# Mutating a minibinder against a LuxR family regulator

The surface covered by this 68-residue minibinder is largely hydrophobic: the face of a long helix, a short strand and part of the N-terminal segment of a LuxR family transcriptional regulator from Oryzicola mucosus. The binder lays its beta sheet across it. All structures and binding outcomes here are computed, and none has been tested by experiment.

Target sequence: MRFLTALAPYGLRDLLITGLPSGPRRQWQSEIICLGWPEEWYQRYLEQDHFAADPCAAQCRSSILPFRWSDLSLADLTPRQRLVMSEATEFNMHDGVCVPIHAPFRVPAVVTLAGDRLDVGKRELLHIEMMAQCVFRTICQLEGYDLMNPTPMLSPREREILQWSSAGKSAEDTGCILGITKKTVEYHLRNSRMKLETINTVHTVVEAIRQKEILP

Starting binder: MFEVELTETRFEKDGIEYALVEIVAINKKGKTFTRYLEFPVESTPDNPRYAIWYKDDDGNKVYLKERR

A model of the two together, with the target as the first chain:
């Protein structure tokens, strides 16, 4: 009986671990944690700005479930998105596995493995997910990040105020609800804008949701 | 920056076969910090153990208290 002794028997090899920033603050290169891609593919990916169009990144931002690249429906992809996938094949990256990582107060991330031909069913995918989660947790510990006690970007009061703003409450209405002045609410909103690098309250609410500082 | 390798190392604990994943952190000064992840080779229904350790200055394994 052959045990699963390495991911190579599944056809997986080229590991990437990266944060998946979105919106106008996309500085993807600073979010790369582990780069195991072929150097020529990494350079092509940068030169062509493939991160902006990568359908695997988009899927990881909205899902917690691991998937194979081939699980993405080609009919749902734009030609630009399909170009990312097709150019990867020039580097023998014909399919892969993505494990989305979602943690409090952190932009979405992914652990992804690429390869030529995958022999990965549902059971193997769940097993790979467990390994990926363990690797990511180890990385967080080495970086000093504590998943049990994440450090939020916003104060509790700032999050509370933005949650009311997301519910359509004005600064005045929020002040009434919280028992503080409108001026105090506006002060917290200004601090939130500075912390999230946004220009108005709507923008700040959207960014706070993206970074999981507040709930939708 | 991190380097992650699924090594060829295999061993057995309590009837379960494990692989070793090596994780190397490289700080901005080029100093390395290494962790080893013991990972079950095959998914089993019966309480597989995931363990992380490092080598101290004397070469001894020091297991972290981490859980999944």

At the start, the binder's Phe2 and Val4 sit by the target's strand, around Ile33 and Cys34. The binder's Ile23, Arg35, Leu37, Phe39 and Tyr50 cover the target's helix from His127 to Leu142. Each design adds binder mutations to the best design so far.

## V4K+E42M

Given V4K+E42M, the variant is expected to fall far short of the starting design in binding the target. Val4, in the binder's first strand, rests against the target's Leu15, Cys34 and Val135, while loop residue Glu42 only grazes the target's His127. No reliable pose emerges. The cost of putting a charged lysine among nonpolar groups is the likelier cause.

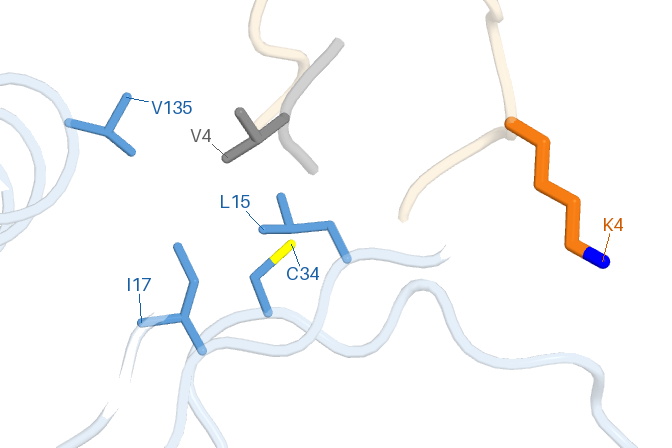
V4K overlaid on the earlier pose, with the old side chain gray, the new one orange and the target's Leu15, Ile17, Cys34 and Val135 blue. Only one of the repeated predictions is pictured each time, with dashes for its possible hydrogen bonds; a bond that most other predictions lack is treated as absent in the text.

## R10S+I23F+R68L

The R10S+I23F+R68L variant is predicted to bind worse than the starting design. The binder's Arg10 and Arg68 are peripheral, but Ile23, in its second strand, lies on the target's Val135 and Thr138. A rigid ring may not fit there, though the variant's pose is too uncertain to tell.

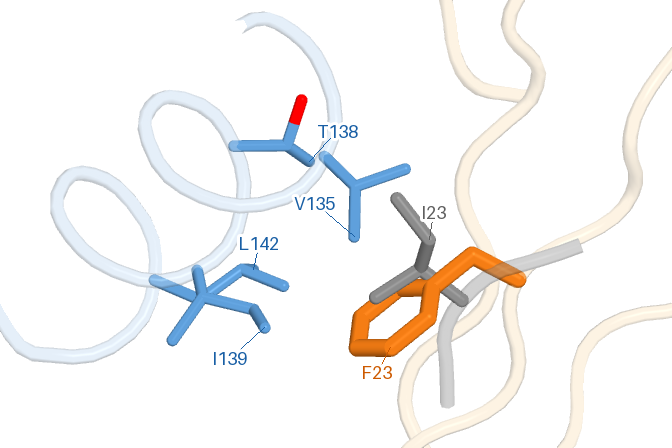
I23F overlaid on the earlier pose, near the target's Val135, Thr138, Ile139 and Leu142.

## V4W+V41F+S43Q

Computed against the starting design, V4W+V41F+S43Q is strongly negative for binding. Tryptophan keeps binder position 4 hydrophobic but is much bulkier than valine, and both loop mutations enlarge residues beside the target's His127. Crowding is plausible, but there is no dependable pose to confirm it.

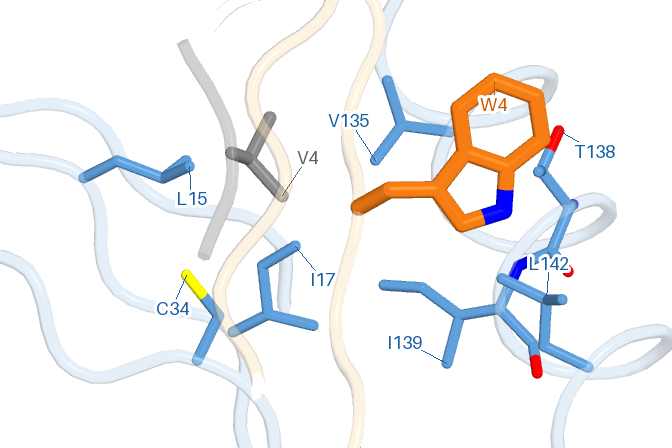
V4W overlaid on the earlier pose, among the target's Leu15, Cys34, Val135 and Ile139.

## F2L+A19G+R35I

With F2L+A19G+R35I, predicted binding worsens sharply, and the binder cannot be placed with confidence. Its Phe2 ring had reached the target's Ile33, Ile139, Leu142 and Glu143, and Arg35, in its third strand, had lain along the target's Thr138 and Leu142. Both replacements are smaller. Binder Ala19 makes no lasting contact, but glycine could loosen its strand.

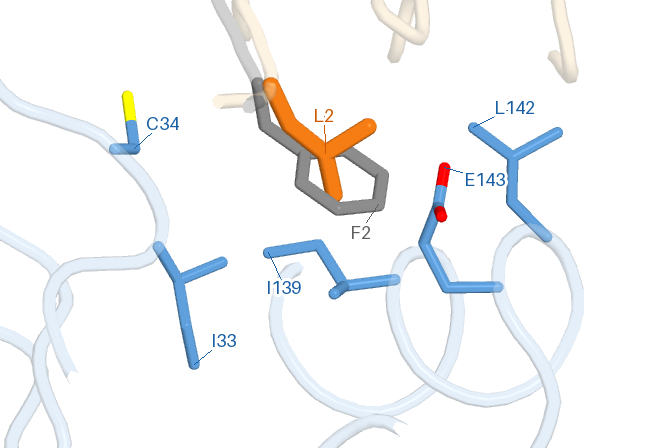
F2L beside the target's Ile33, Ile139, Leu142 and Glu143.

## L6N+R35K+L37Q

Given L6N+R35K+L37Q, binding is expected to fall well below that of the starting design, which remains the best so far. The binder's Leu6 and Leu37 cover the target's Ala6 and Cys34-distant helix residue Cys134, respectively, and polar amides probably suit these spots poorly. Lysine keeps the charge of binder Arg35 but lacks its flat guanidinium group. No trustworthy pose results.

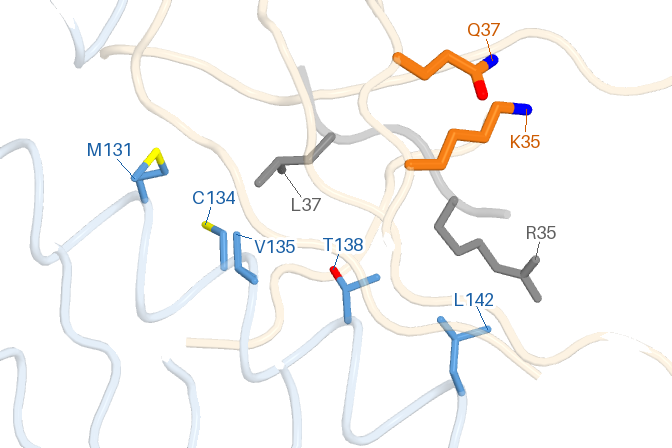
R35K+L37Q overlaid on the earlier pose, near the target's Cys134, Thr138 and Leu142.

## T7E+E8M+Y54L

For the T7E+E8M+Y54L variant, the interface is predicted to bind far better. The binder's Thr7 and Glu8 had no lasting contact. Now Met8 nestles against the target's Ala6 and Tyr10, Glu7 brushes the target's N-terminal segment, and Leu54, like the tyrosine before it, stays clear.

The pose shifts, and the backbone of binder Leu6 forms hydrogen bonds with that of target Phe3 and Thr5. Some helix contacts go, including binder Pro40's hydrogen bond to target His127. Gripping the N-terminal segment probably outweighs these losses, though no mutation can be credited alone. All three carry forward.

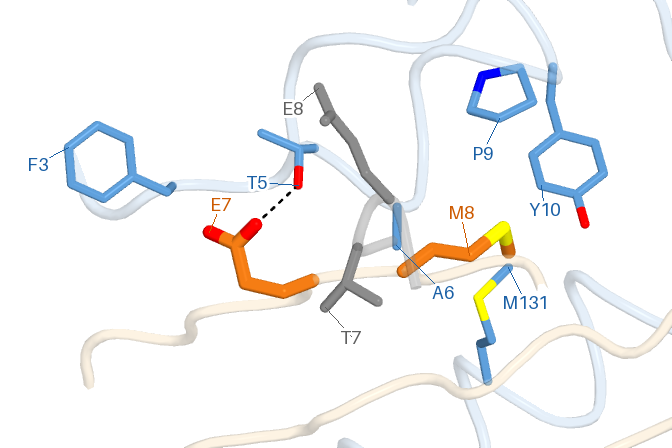
E8M+T7E, with the old binder overlaid on the new pose, near the target's Phe3, Thr5, Ala6 and Tyr10.

## V4A+Y50F

Computed against the new best design, V4A+Y50F is heavily unfavorable for binding. Binder Val4 had filled the space by the target's Leu15, Cys34, Val135 and Ile139, whereas alanine only skims the target's strand. The pose moves, and binder Leu6 loses its backbone pairing with target Phe3. Phe50, in the binder's fourth strand, still meets target Met130. An underfilled pocket may be responsible, although the missing tyrosine hydroxyl could also matter.

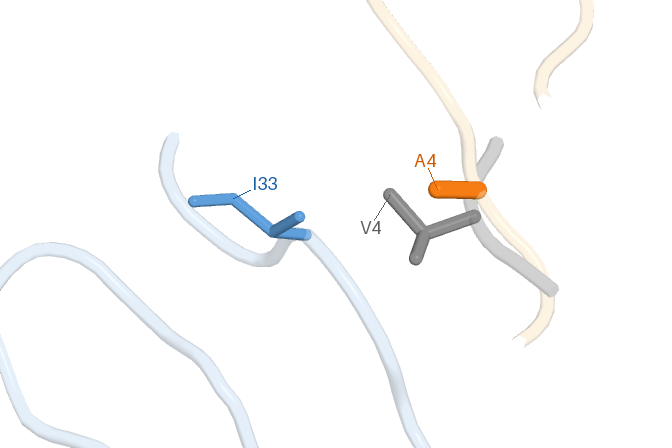
V4A, with the old binder overlaid on the new pose, near the target's Ile33.

## E7G+M8R

With E7G+M8R, modelled binding deteriorates greatly, and no convincing pose remains. Arginine brings a charge to where binder Met8 lay against the target's Ala6 and Tyr10. Glycine may also loosen the binder strand that pairs with the target's N-terminal segment.

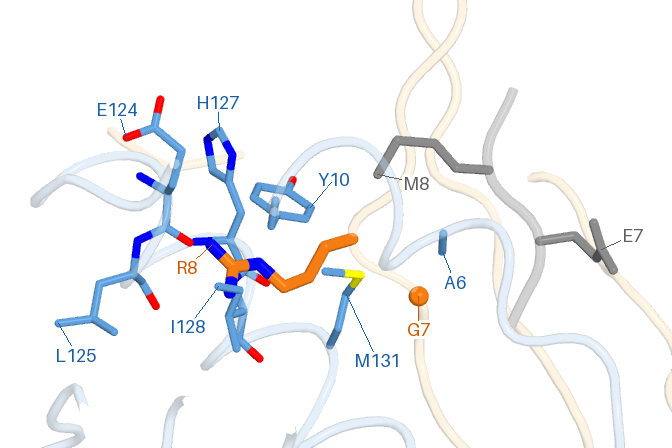
M8R+E7G overlaid on the earlier pose, near the target's Ala6, Tyr10, His127 and Met131.

## P45A+Y50L

Given P45A+Y50L, the variant is expected to trail the best design so far by a wide margin. Binder Pro45 had leaned on the target's Lys122 and Leu126, and alanine loses that contact. Binder Leu50 still touches target Met130, but the hydrogen bond from binder Val41's backbone to target His127 disappears. The proline and tyrosine may help hold this loop against the helix.

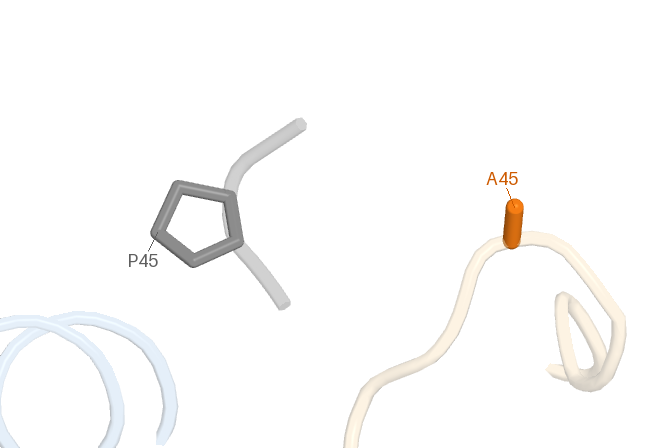
P45A, with the old binder overlaid on the new pose and no target residue close enough to be drawn.

## E5Q+F39D+V41I

The E5Q+F39D+V41I variant is predicted to bind much worse. Binder Phe39 had covered the target's His127 and Met130, while aspartate reaches only Met130. The backbone at binder position 41 switches its hydrogen bond from target His127 to Arg123, and binder Leu37 leaves target Cys134. Binder Gln5 gains packing against target Phe3, but a small charged group is probably a poor substitute for the ring on the helix.

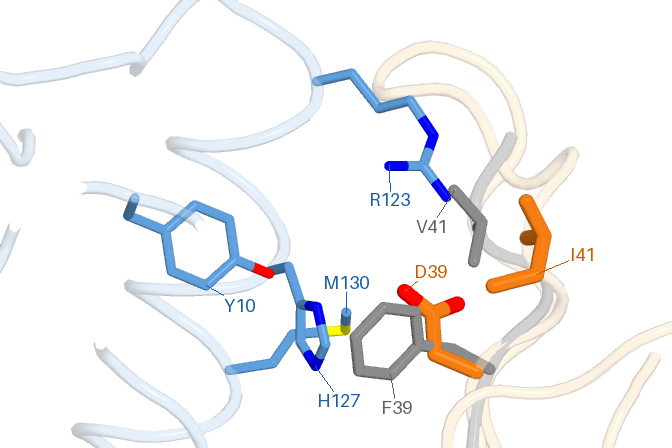
F39D+V41I near the target's Arg123, His127 and Met130.

## E42D+L64E

Computed against the best design so far, E42D+L64E is positive for binding. Binder Asp42 grazes target Arg123, as glutamate did. Glu64, in the binder's fifth strand, comes just within reach of target Arg137, where leucine had no lasting contact. Binder Arg35 gains hydrogen bonds to the target's Thr138 and Arg137 backbone, while binder Val4 loses target Leu15. The added negative charge may ease the crowding of the two arginines, but neither mutation is tested alone. Both carry forward.

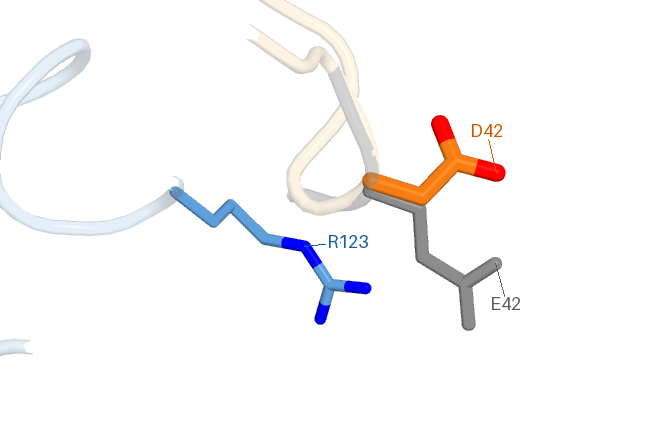
E42D beside the target's Arg123.

## E5F+M8Y+S43G

With E5F+M8Y+S43G, predicted binding drops steeply. Binder Phe5 lies more fully against the target's first residues than glutamate did, but Tyr8 keeps only target Ala6 and loses Tyr10. With glycine at binder position 43, the neighboring Val41 no longer hydrogen bonds to target His127. A stiffer side chain at position 8 and a floppier loop could both contribute.

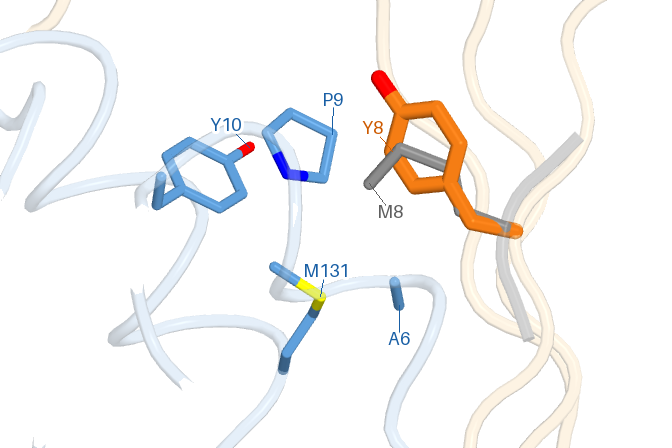
M8Y near the target's Ala6, Pro9, Tyr10 and Met131.

## F2W+V4F+F39L

Given F2W+V4F+F39L, the variant is expected to bind far less well than the best design so far. Binder Trp2 adds a hydrogen bond to target Glu143, and Phe4 extends to the target's Leu15 and Ile17. However, the binder's Ile23 and Ala25 lose target Thr138, and its Leu39 loses target Met130. The larger rings may prop the sheet off the helix, so that local gains cost contacts elsewhere.

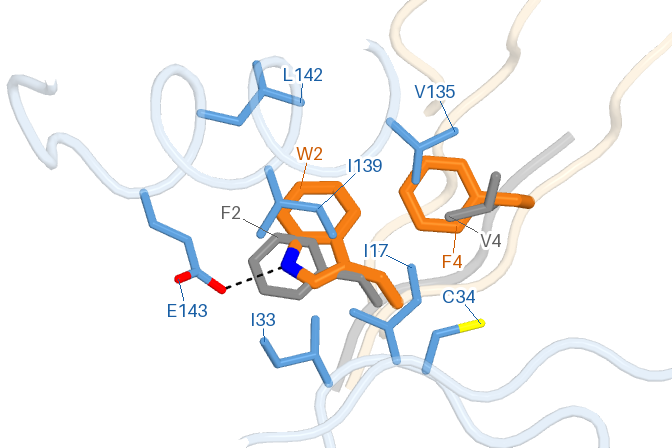
F2W+V4F among the target's Ile17, Ile33, Cys34, Ile139 and Glu143.

## M1I+A25S+D42L

For the M1I+A25S+D42L variant, the modelled interface is much poorer, with no reliable pose. Binder Met1 had rested on target Ile32, and Ala25 on the target's Thr138 and Ile139. Serine brings a hydroxyl into that close contact, and leucine removes a negative charge near target Arg123. Any of the three could be responsible.

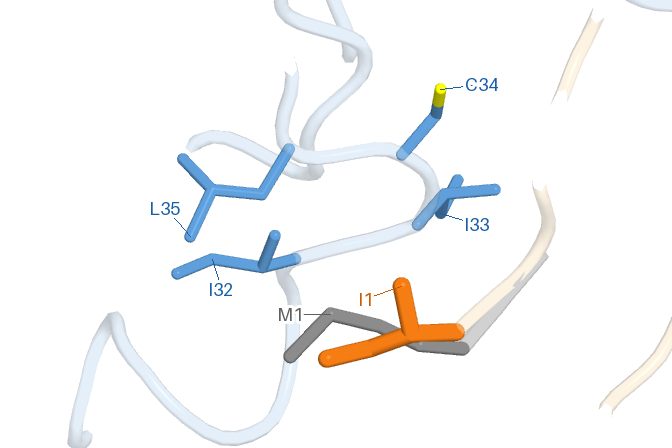
M1I near the target's Ile32, Ile33, Cys34 and Leu35.

## I26T+F33A+P40R

Computed against the best design so far, I26T+F33A+P40R is roughly flat for binding and is not carried forward. Binder positions 26 and 40 only brush the target, before and after. Binder Ala33 keeps the target's Gln141 and Leu142 but gives up Thr138. The binder's Leu6 loses some backbone pairing, while it and Met8 gain target Met131, so gains and losses may cancel.

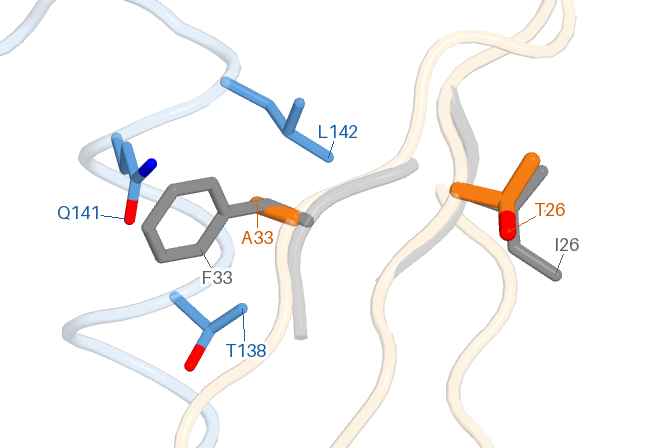
F33A+I26T near the target's Thr138, Gln141 and Leu142.

## F2L+E5L+T44I

With F2L+E5L+T44I, predicted binding worsens. Binder Leu2 keeps the backbone pairing with target Ile33 but does not reach Leu142 as phenylalanine did. Binder Leu5 settles against target Phe3, and Ile44 remains marginal. As with the earlier F2L design, leucine may be too small for this site.

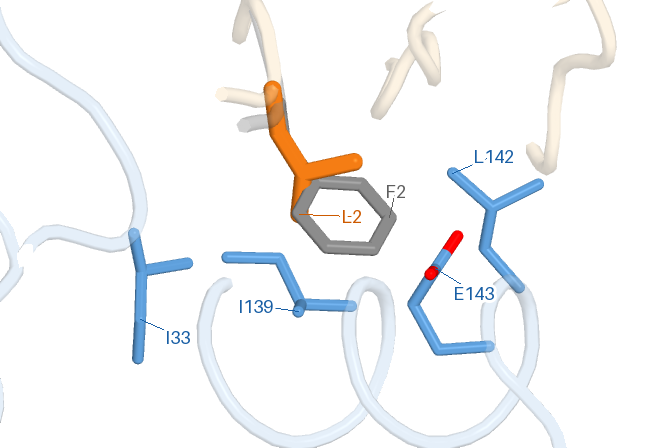
F2L among the target's Ile33, Ile139, Leu142 and Glu143.

## R35E+P48T+Y50I

Given R35E+P48T+Y50I, binding is expected to fall far short of the best design so far. Binder Glu35 replaces a like-charge pairing with a salt bridge to target Arg137, which looks attractive. But binder Thr48 only skims target Leu126, where proline sat firmly, and Ile50 keeps target Met130 while giving up the tyrosine ring. The contacts do not fully explain so large a drop.

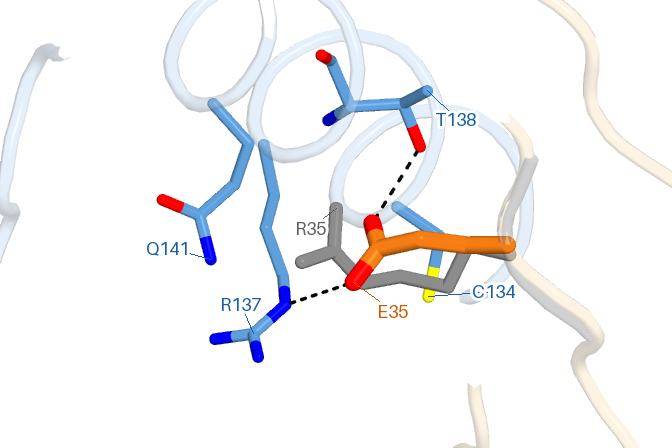
R35E near the target's Cys134, Arg137, Thr138 and Gln141.

## E5D+I23E

The E5D+I23E variant is predicted to bind much worse, and its pose is unresolved. E5D is a conservative mutation at a lightly touching binder position. I23E puts a carboxylate against the target's Cys134, Val135 and Thr138, and the cost of stripping water from that charge is the more probable cause.

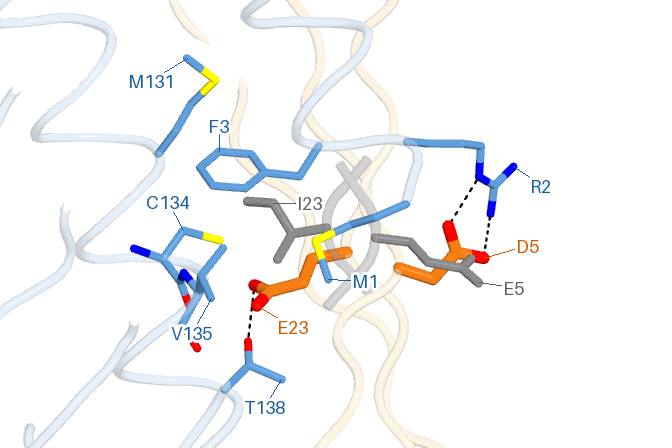
I23E+E5D near the target's Arg2, Phe3, Cys134, Val135 and Thr138.

## What the target wants from a binder

The best design overall carries T7E+E8M+Y54L+E42D+L64E. It is predicted to bind far better than the start, with a confidently modelled interface.

Final binder: MFEVELEMTRFEKDGIEYALVEIVAINKKGKTFTRYLEFPVDSTPDNPRYAIWLKDDDGNKVYEKERR

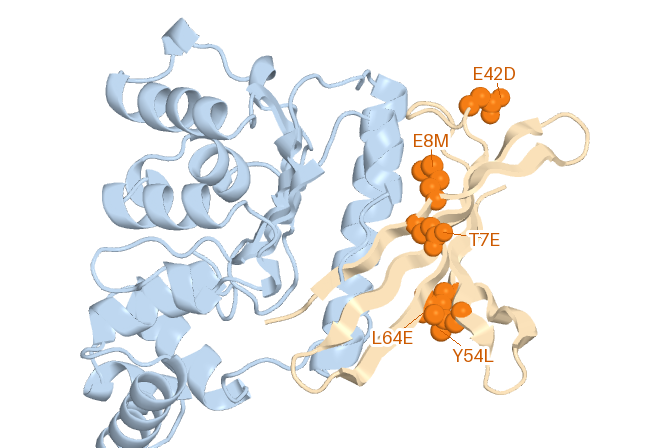
The final complex, with the target pale blue, the binder pale orange and the side chains that differ from the start as orange spheres.

Because the mutations come in groups, preferences at single positions are inferences. The predictions favor a hydrophobic sheet face of closely matched size. That means the binder's Phe2 by the target's Ile33 and Leu142, a compact Val4 by the target's Cys34 and Val135, and the binder's Ile23, Ala25 and Leu37 along the helix. Near the target's His127 and Met130 they favor the binder's aromatic Phe39 and Tyr50, with its Pro45 and Pro48 against target Leu126.

They also favor engaging the target's N-terminal segment, through backbone pairing at binder Leu6 and a flexible, nonpolar Met8 against the target's Ala6 and Tyr10. Charge is best kept at the rim, where the binder's Arg35 hydrogen bonds to the helix and its Asp42 and Glu64 lie near target arginines.

The predictions argue against charges on the hydrophobic face, against enlarging or shrinking binder Val4, and against trimming the rings at binder positions 2, 39 and 50. An extra contact or salt bridge is not enough if the rest of the interface suffers.